# A nanobody against a bacterial polymerase beta nucleotidyltransferase domain

The site on this bacterial polymerase beta nucleotidyltransferase domain-containing protein poses a mixed chemical problem. A helix displays tyrosine rings among acidic and basic side chains, with more charges on a neighbouring strand and loop. A binder has to cover the rings while accommodating the polar groups around them.

Target sequence: MDVDVQTEKKMKDQIIQIATQYHLQVIYAFGSRAKDALDLIEGRIECLTSTSSDLDIGVKPERPLTVEEKVEIAIFFEDLFNVPRVDVVVIPEAPIFLALEIVTGEILYKQDATYEAEYQLYIMRRAAELIPYERVKQEMILGL

Starting nanobody: EVQLVESGGGLVQAGGSLRLSCVASGIDIDLEPMAWYRQPPGNERDWVATILGDSTLYADSVKGRFTVSRDNAKNTLYLQMNSLEPEDTATYYCWDEGNNIWGQGTLVTVSS

Backbone model:
Amino acid sequence: MDVDVQTEKKMKDQIIQIATQYHLQVIYAFGSRAKDALDLIEGRIECLTSTSSDLDIGVKPERPLTVEEKVEIAIFFEDLFNVPRVDVVVIPEAPIFLALEIVTGEILYKQDATYEAEYQLYIMRRAAELIPYERVKQEMILGL
Amino acid sequence: EVQLVESGGGLVQAGGSLRLSCVASGIDIDLEPMAWYRQPPGNERDWVATILGDSTLYADSVKGRFTVSRDNAKNTLYLQMNSLEPEDTATYYCWDEGNNIWGQGTLVTVSS
């Protein structure tokens, strides 16, 4: 077993530990750095490159998180990924089209595969129900 | 308007069973992430169970003893509580996560 496999296991174990501590049912990486975050956890790359973009993490907790808990989770992922800044989005608190972007990103952790699949479908269904309203709103703002 | 009304609470001896009901209006509970929470006296609300589609999740403290279910025809969520312990004493709440709507709660008291 090579060094990359041992590092991958350690990172995955740390993610499981934080999910258990804060009662997170699913964790996603989203945005421009999502694939790189998954590649780091899977051992396909050794580190994330420095960019102007923050690393974006979405979480689905079993219960609402306090501000302190959100900060602690962000610091954990900053340390785990060795990056200066992580933005943590609590998916139930997010606007629906941001929630859709999050759940279609990369899965970093799921407590239960059936639950994750159902949650993704739930967000997709809610987003689909609101697409006509969003298009009309954008047309009104843009003067179209 | 979304409304959730819990019922079925009461006084029960340790080792006993109760079934709580949550009747929903203004939503289709089959399409919403629904949960049960409980608030022990003098404490914060604790998560008990979640149901979404075909998935159910449980807090470790209730696994194997509690079962969440629903009856879509009655638009009603259930919590079957077996092997009750004094530590299960709490006000139990139904929660519609999607709309962030809580019921008024139903009190369960488990005597030793």
């Amino acid at each position: 077993m090579d060094v990359d496999v041992q590092t991958e296991k350690k990172m995955k174990d740390q993610i499981i530990q934080i999910a258990t501590q804060y009662h997170l049912q699913v964790i996603y990486a989203f945005g421009s750095r999502a694939k790189d975050a998954l590649d780091l956890i899977e051992g396909r790359i050794e580190c994330l490159t420095s960019t102007s973009s923050d690393l974006d993490i979405g979480v689905k907790p079993e219960r609402p998180l306090t501000v302190e808990e959100k900060v602690e989770i962000a610091i954990f992922f900053e340390d785990l990924f060795n990056v200066p800044r992580v933005d943590v989005v609590v998916i139930p608190e997010a606007p629906i089209f941001l929630a859709l972007e999050i759940v279609t990103g990369e899965i970093l952790y799921k407590q239960d595969a059936t639950y994750e699949a159902e949650y993704q479908l739930y967000i997709m269904r809610r987003a689909a129900e609101l697409i006509p309203y969003e298009r009309v709103k954008q047309e009104m703002i843009l003067g179209l | 308007e979304v409304q959730l009304v819990e019922s079925g609470g009461g006084l029960v001896q340790a080792g006993g069973s109760l079934r709580l009901s949550c009747v929903a209006s203004g939503i289709d509970i089959d399409l919403e992430p629904m949960a049960w929470y409980r608030q022990p006296p003098g404490n914060e609300r604790d998560w008990v169970a979640t149901i979404l589609g075909d998935s159910t999740l449980y807090a470790d403290s209730v696994k194997g003893r509690f079962t969440v279910s629903r009856d879509n025809a009655k638009n009603t969520l259930y919590l079957q509580m077996n092997s009750l312990e004094p530590e299960d004493t709490a006000t139990y709440y139904c929660w519609d996560e999607g709309n962030n709507i809580w019921g008024q709660g139903t009190l369960v008291t488990v005597s030793s």

Numbering is sequential along each chain and follows no antibody scheme. All structures and binding effects here come from computation, with nothing measured.

At the start, the binder's CDR1 meets target Y122 and R125, while CDR2 lies along the helix from T114 to Y122 and reaches Q25 and D112. Framework residues contact target E62 and R63, and CDR3 pairs with K60. Each candidate makes one swap in the binder and is compared with the best design so far.

## CDR2 and the tyrosine helix

The first candidate, L52R, replaces a CDR2 leucine that rests against target Y115, E118, Y119 and Y122. The swap likely makes the nanobody a far looser binder than the starting design. No reliable binding arrangement emerges. Arginine could in principle pair with E118, but its long, charged side chain probably fits poorly among the rings.

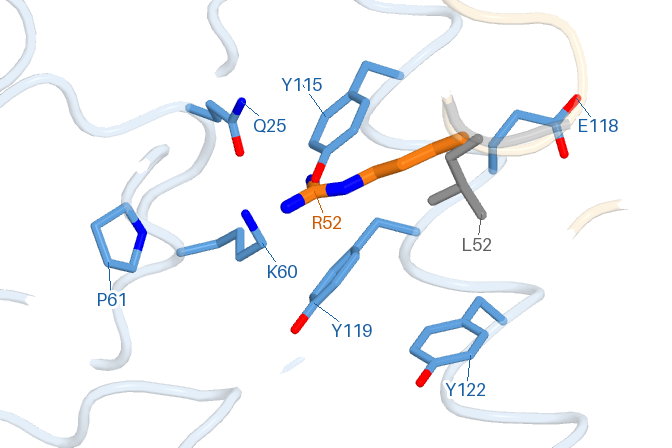
L52R laid onto the earlier design's pose near target Y115, E118, Y119 and Y122, with the old side chain gray, the new one orange and target residues blue. Throughout, dashed lines are the polar contacts of just the one model drawn; the discussion ignores those that don't recur across predictions.

L52I exchanges the same leucine, with its three tyrosine neighbours, for an isomer. Bearing this swap, the binder is predicted to hold the target with about the same strength. Isoleucine keeps the same contacts, suggesting that either branching pattern serves at this size. Leucine stays.

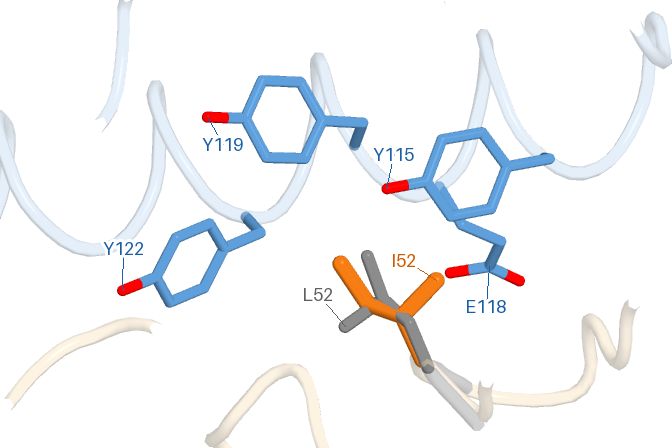
L52I beside target Y115, E118, Y119 and Y122.

## CDR1 and CDR3 near Y122

E32D shortens a CDR1 glutamate that only grazes target Y122. What it produces is tighter predicted binding, and it becomes the best design so far. Aspartate keeps the charge and also just brushes Y122, so the contacts do not explain the gain. The following candidates carry D32.

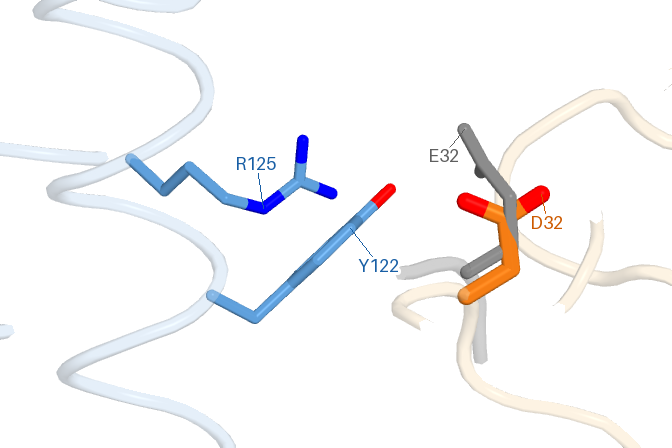
E32D with target Y122 and R125.

G98N adds an amide side chain to a CDR3 glycine that has only faint contact with target Y122. Following the swap, the modelled complex is about equally stable, and glycine is kept. Asparagine lies against target Y122 and R126 and hydrogen-bonds to both, while binder Y37 picks up contact with target R63. The new bonds may only repay the cost of taking these polar groups out of water.

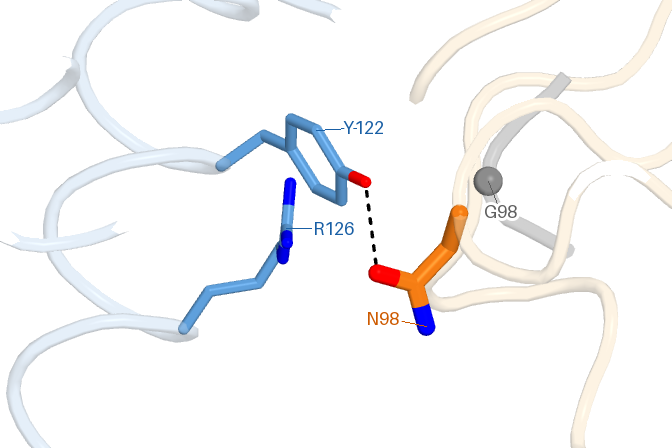
G98N with target Y122 and R126.

## CDR2 and CDR1 along the helix face

L52T puts a small polar residue in place of the leucine spanning target Y115, E118, Y119 and Y122. In this variant, predicted recognition of the target is much poorer. The model cannot place the binder with confidence. Threonine branches like isoleucine, but probably offers too little hydrocarbon to cover the rings.

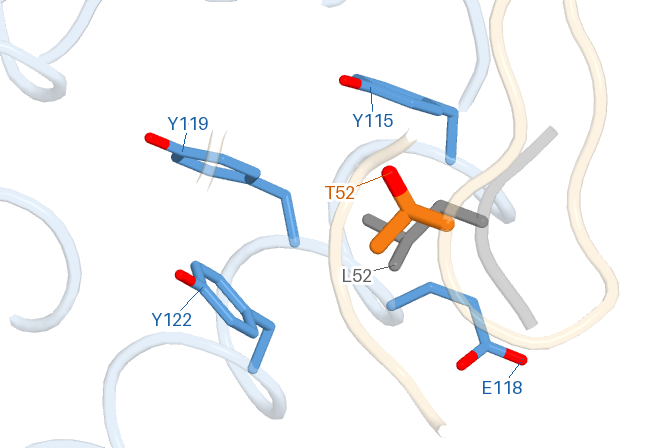
L52T with target Y115, E118, Y119 and Y122.

L52F substitutes an aromatic ring for that leucine among the target's tyrosines. It likely makes the binder far looser than the best design so far, with no dependable docking position. Hydrophobicity alone seems insufficient, as the broad, rigid ring may not fit where leucine and isoleucine do.

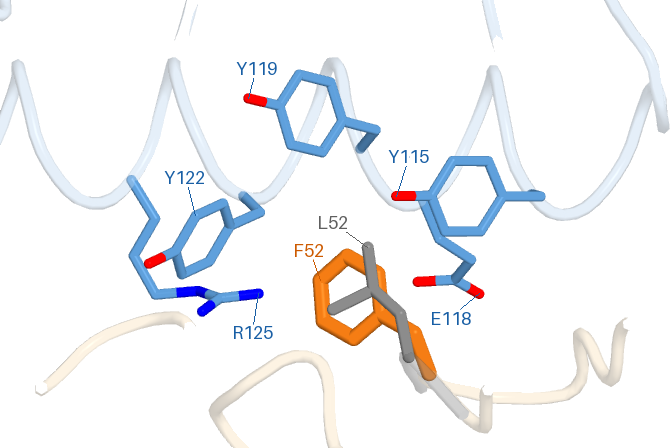
L52F with target Y115, E118, Y119, Y122 and R125.

S55R replaces a CDR2 serine that sits against target T114 and Y115 and hydrogen-bonds to the Y115 backbone. With this swap, the binder is expected to bind much less strongly. Its placement becomes uncertain. The loop probably runs too close to the helix to admit arginine, despite the acidic residues nearby.

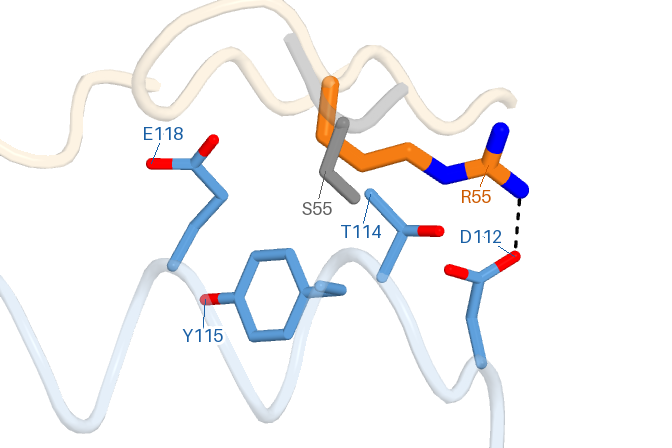
S55R with target D112, T114, Y115 and E118.

P33F changes the CDR1 proline that leans on target Y122. The predicted result is far weaker binding, and no convincing complex forms. A bulky phenyl ring may crowd the tyrosines where compact proline fits.

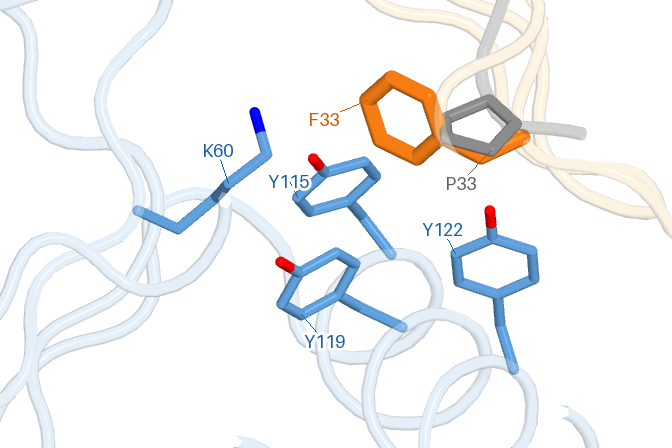
P33F with target K60, Y115, Y119 and Y122.

L52H brings an imidazole to the leucine position facing target Y115, E118, Y119 and Y122. The complex is computed to be much less stable, and the binder finds no well-defined seat. Histidine is both flat and polar, and plausibly matches neither the shape nor the chemistry of this spot.

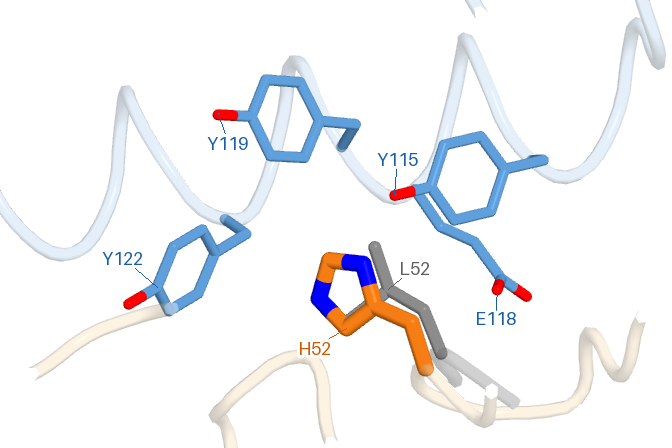
L52H with target Y115, E118, Y119 and Y122.

P33L trades the proline against target Y122 for a larger aliphatic residue. Modelled recognition is poorer in this variant. The binder docks differently, with L33 against target M124, R125 and A128. Leucine may fit the original arrangement badly, and the alternative apparently does not compensate.

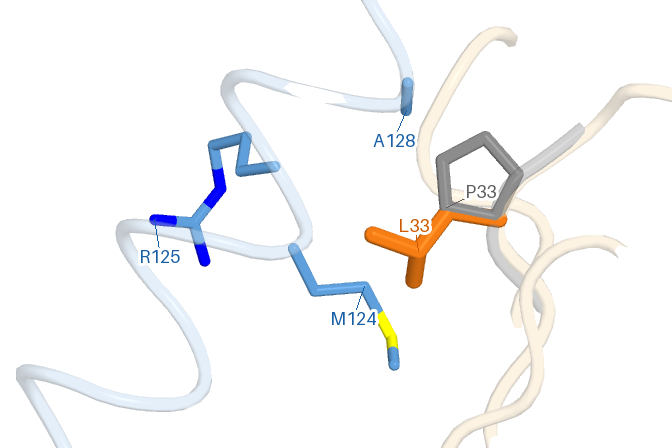
P33L with target M124, R125 and A128, the old binder laid onto the new pose.

## The borders of the tyrosine patch

T50H enlarges a CDR2 threonine that lightly touches target Q25 and Y115. It likely leaves the binder neither tighter nor looser, and is not adopted. Histidine contacts target E62 and Y115, and binder Y37 meets target R63, but the backbone hydrogen bond from binder D54 to target E118 disappears. These gains and losses may cancel.

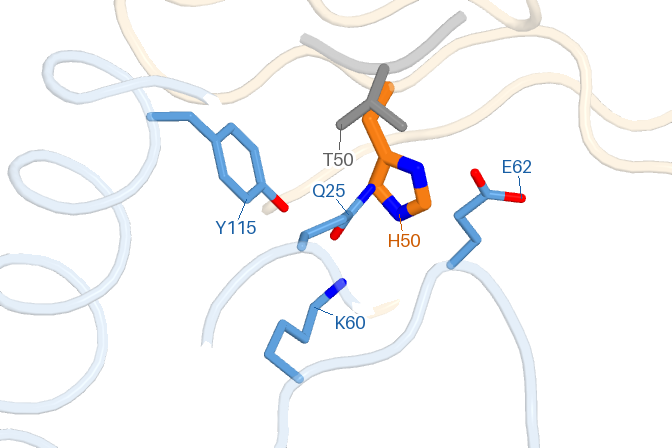
T50H with target Q25, K60, E62 and Y115.

D54R reverses the charge of a CDR2 aspartate whose backbone hydrogen-bonds to target E118 and whose side chain sits near that like charge. Bearing the swap, the binder has roughly unchanged predicted strength, so aspartate remains. Arginine keeps the backbone bond and forms a salt bridge with E118. Water may screen this charge pair enough that neither repulsion nor attraction counts for much.

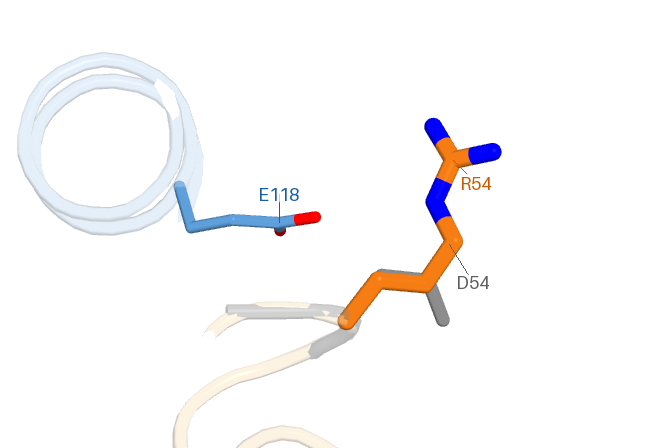
D54R with target E118.

D28T removes a CDR1 charge that has no lasting contact with the target. What it yields is essentially unaltered predicted binding, and it is not carried forward. Threonine also stays clear of the target, which probably explains the indifference. Binder Y37 again gains contact with target R63, without evident benefit.

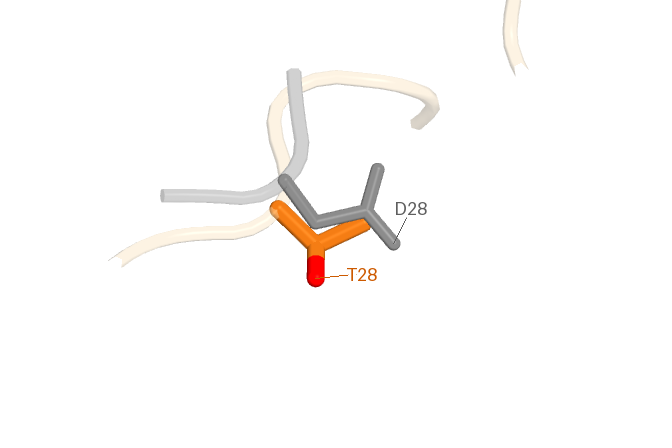
D28T, with no target residue close enough to be drawn.

## Where CDR2 and CDR1 meet Y115

L52Q replaces the leucine against target Y115, E118, Y119 and Y122 with an amide of similar size. Following this swap, the predicted complex is far less stable and has no trustworthy geometry. Size alone seems insufficient too, perhaps because a buried amide loses water without finding good hydrogen-bond partners.

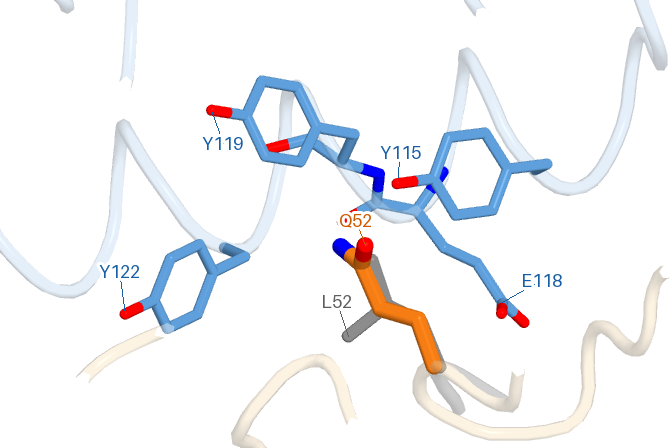
L52Q with target Y115, E118, Y119 and Y122.

S55G strips the side chain from the serine that contacts target T114 and Y115 and bonds to the Y115 backbone. Predicted recognition is better, making this candidate, with D32 and G55, the best design so far. Glycine only skims T114, Y115 and E118, and the hydrogen bond is gone. Relief of crowding, or a backbone conformation that glycine adopts more easily, may outweigh that bond.

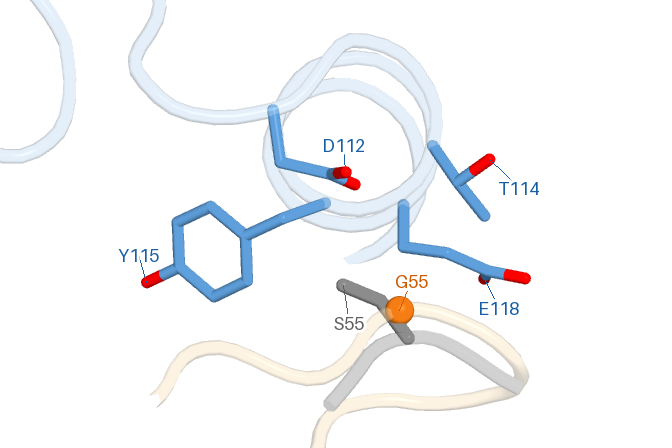
S55G with target D112, T114, Y115 and E118.

G55A adds a methyl group to the new glycine, which skims target T114, Y115 and E118. It likely makes the binder looser, and glycine stays. Alanine restores fuller contact with T114 and Y115, and binder Y37 meets target R63. Taken with serine and arginine, this suggests that even a small side chain crowds or strains the loop.

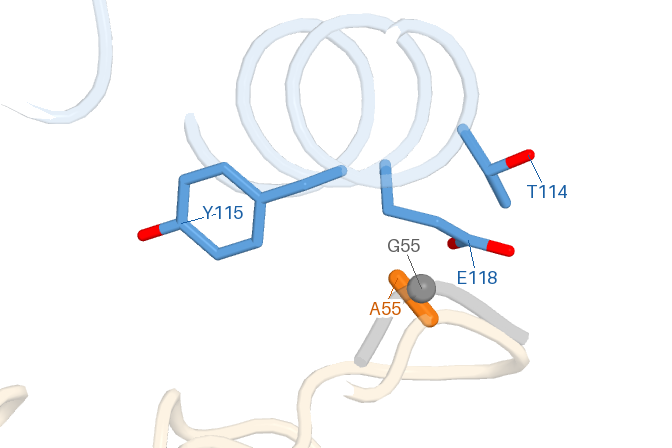
G55A with target T114, Y115 and E118.

P33Q puts a flexible amide in place of the proline on target Y122. With it, the binder is predicted to bind about as strongly, and proline is retained. Glutamine instead lies against target Y115 and hydrogen-bonds to it. That bond, which leucine and phenylalanine side chains cannot make, may offset the lost Y122 contact.

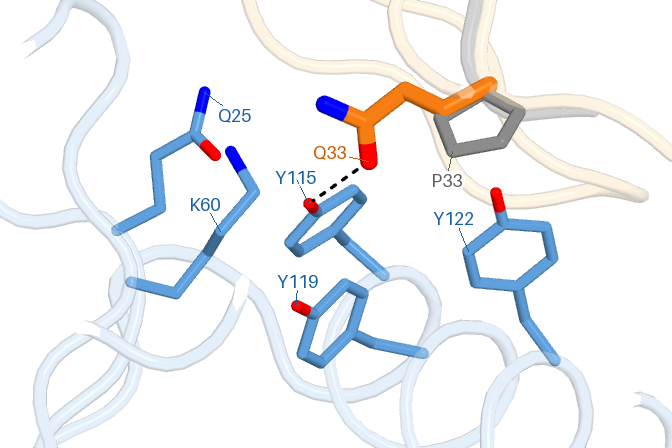
P33Q with target Q25, K60, Y115, Y119 and Y122.

## The whole interface

The best design overall is E32D/S55G. It is predicted to bind far better than the starting nanobody, with moderate confidence in the modelled interface.

Final sequence: EVQLVESGGGLVQAGGSLRLSCVASGIDIDLDPMAWYRQPPGNERDWVATILGDGTLYADSVKGRFTVSRDNAKNTLYLQMNSLEPEDTATYYCWDEGNNIWGQGTLVTVSS

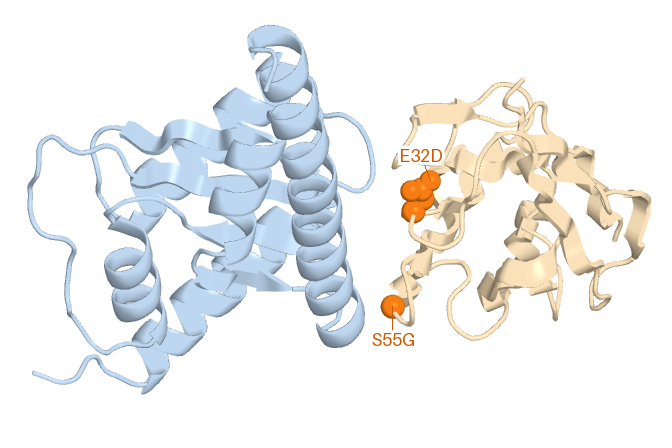
The final complex, with the target pale blue, the binder pale orange and the side chains that differ from the start as orange spheres.

The predictions favor a medium-sized aliphatic residue, leucine or isoleucine, at binder position 52 against target Y115, E118, Y119 and Y122. They favor glycine at 55, where CDR2 passes T114 and Y115, and aspartate over glutamate at 32, for reasons the contacts leave open. Position 33 accepts proline on Y122 or glutamine bonded to Y115.

Other modelled contacts surround this core, though their residues are never swapped here. Binder L31 and Y37 hydrogen-bond to target R125 and the E62 backbone respectively, W47 lies against E62, L57 covers Q25, Q111, D112 and Y115, and E97 forms a salt bridge with K60.

The predictions argue against polar, charged or aromatic residues at binder position 52, side chains at 55, and large hydrophobic residues at 33. Added contacts at 50, 54 and 98 bring no clear predicted gain, so this target appears to reward a good fit against its tyrosine helix more than extra bonds around it.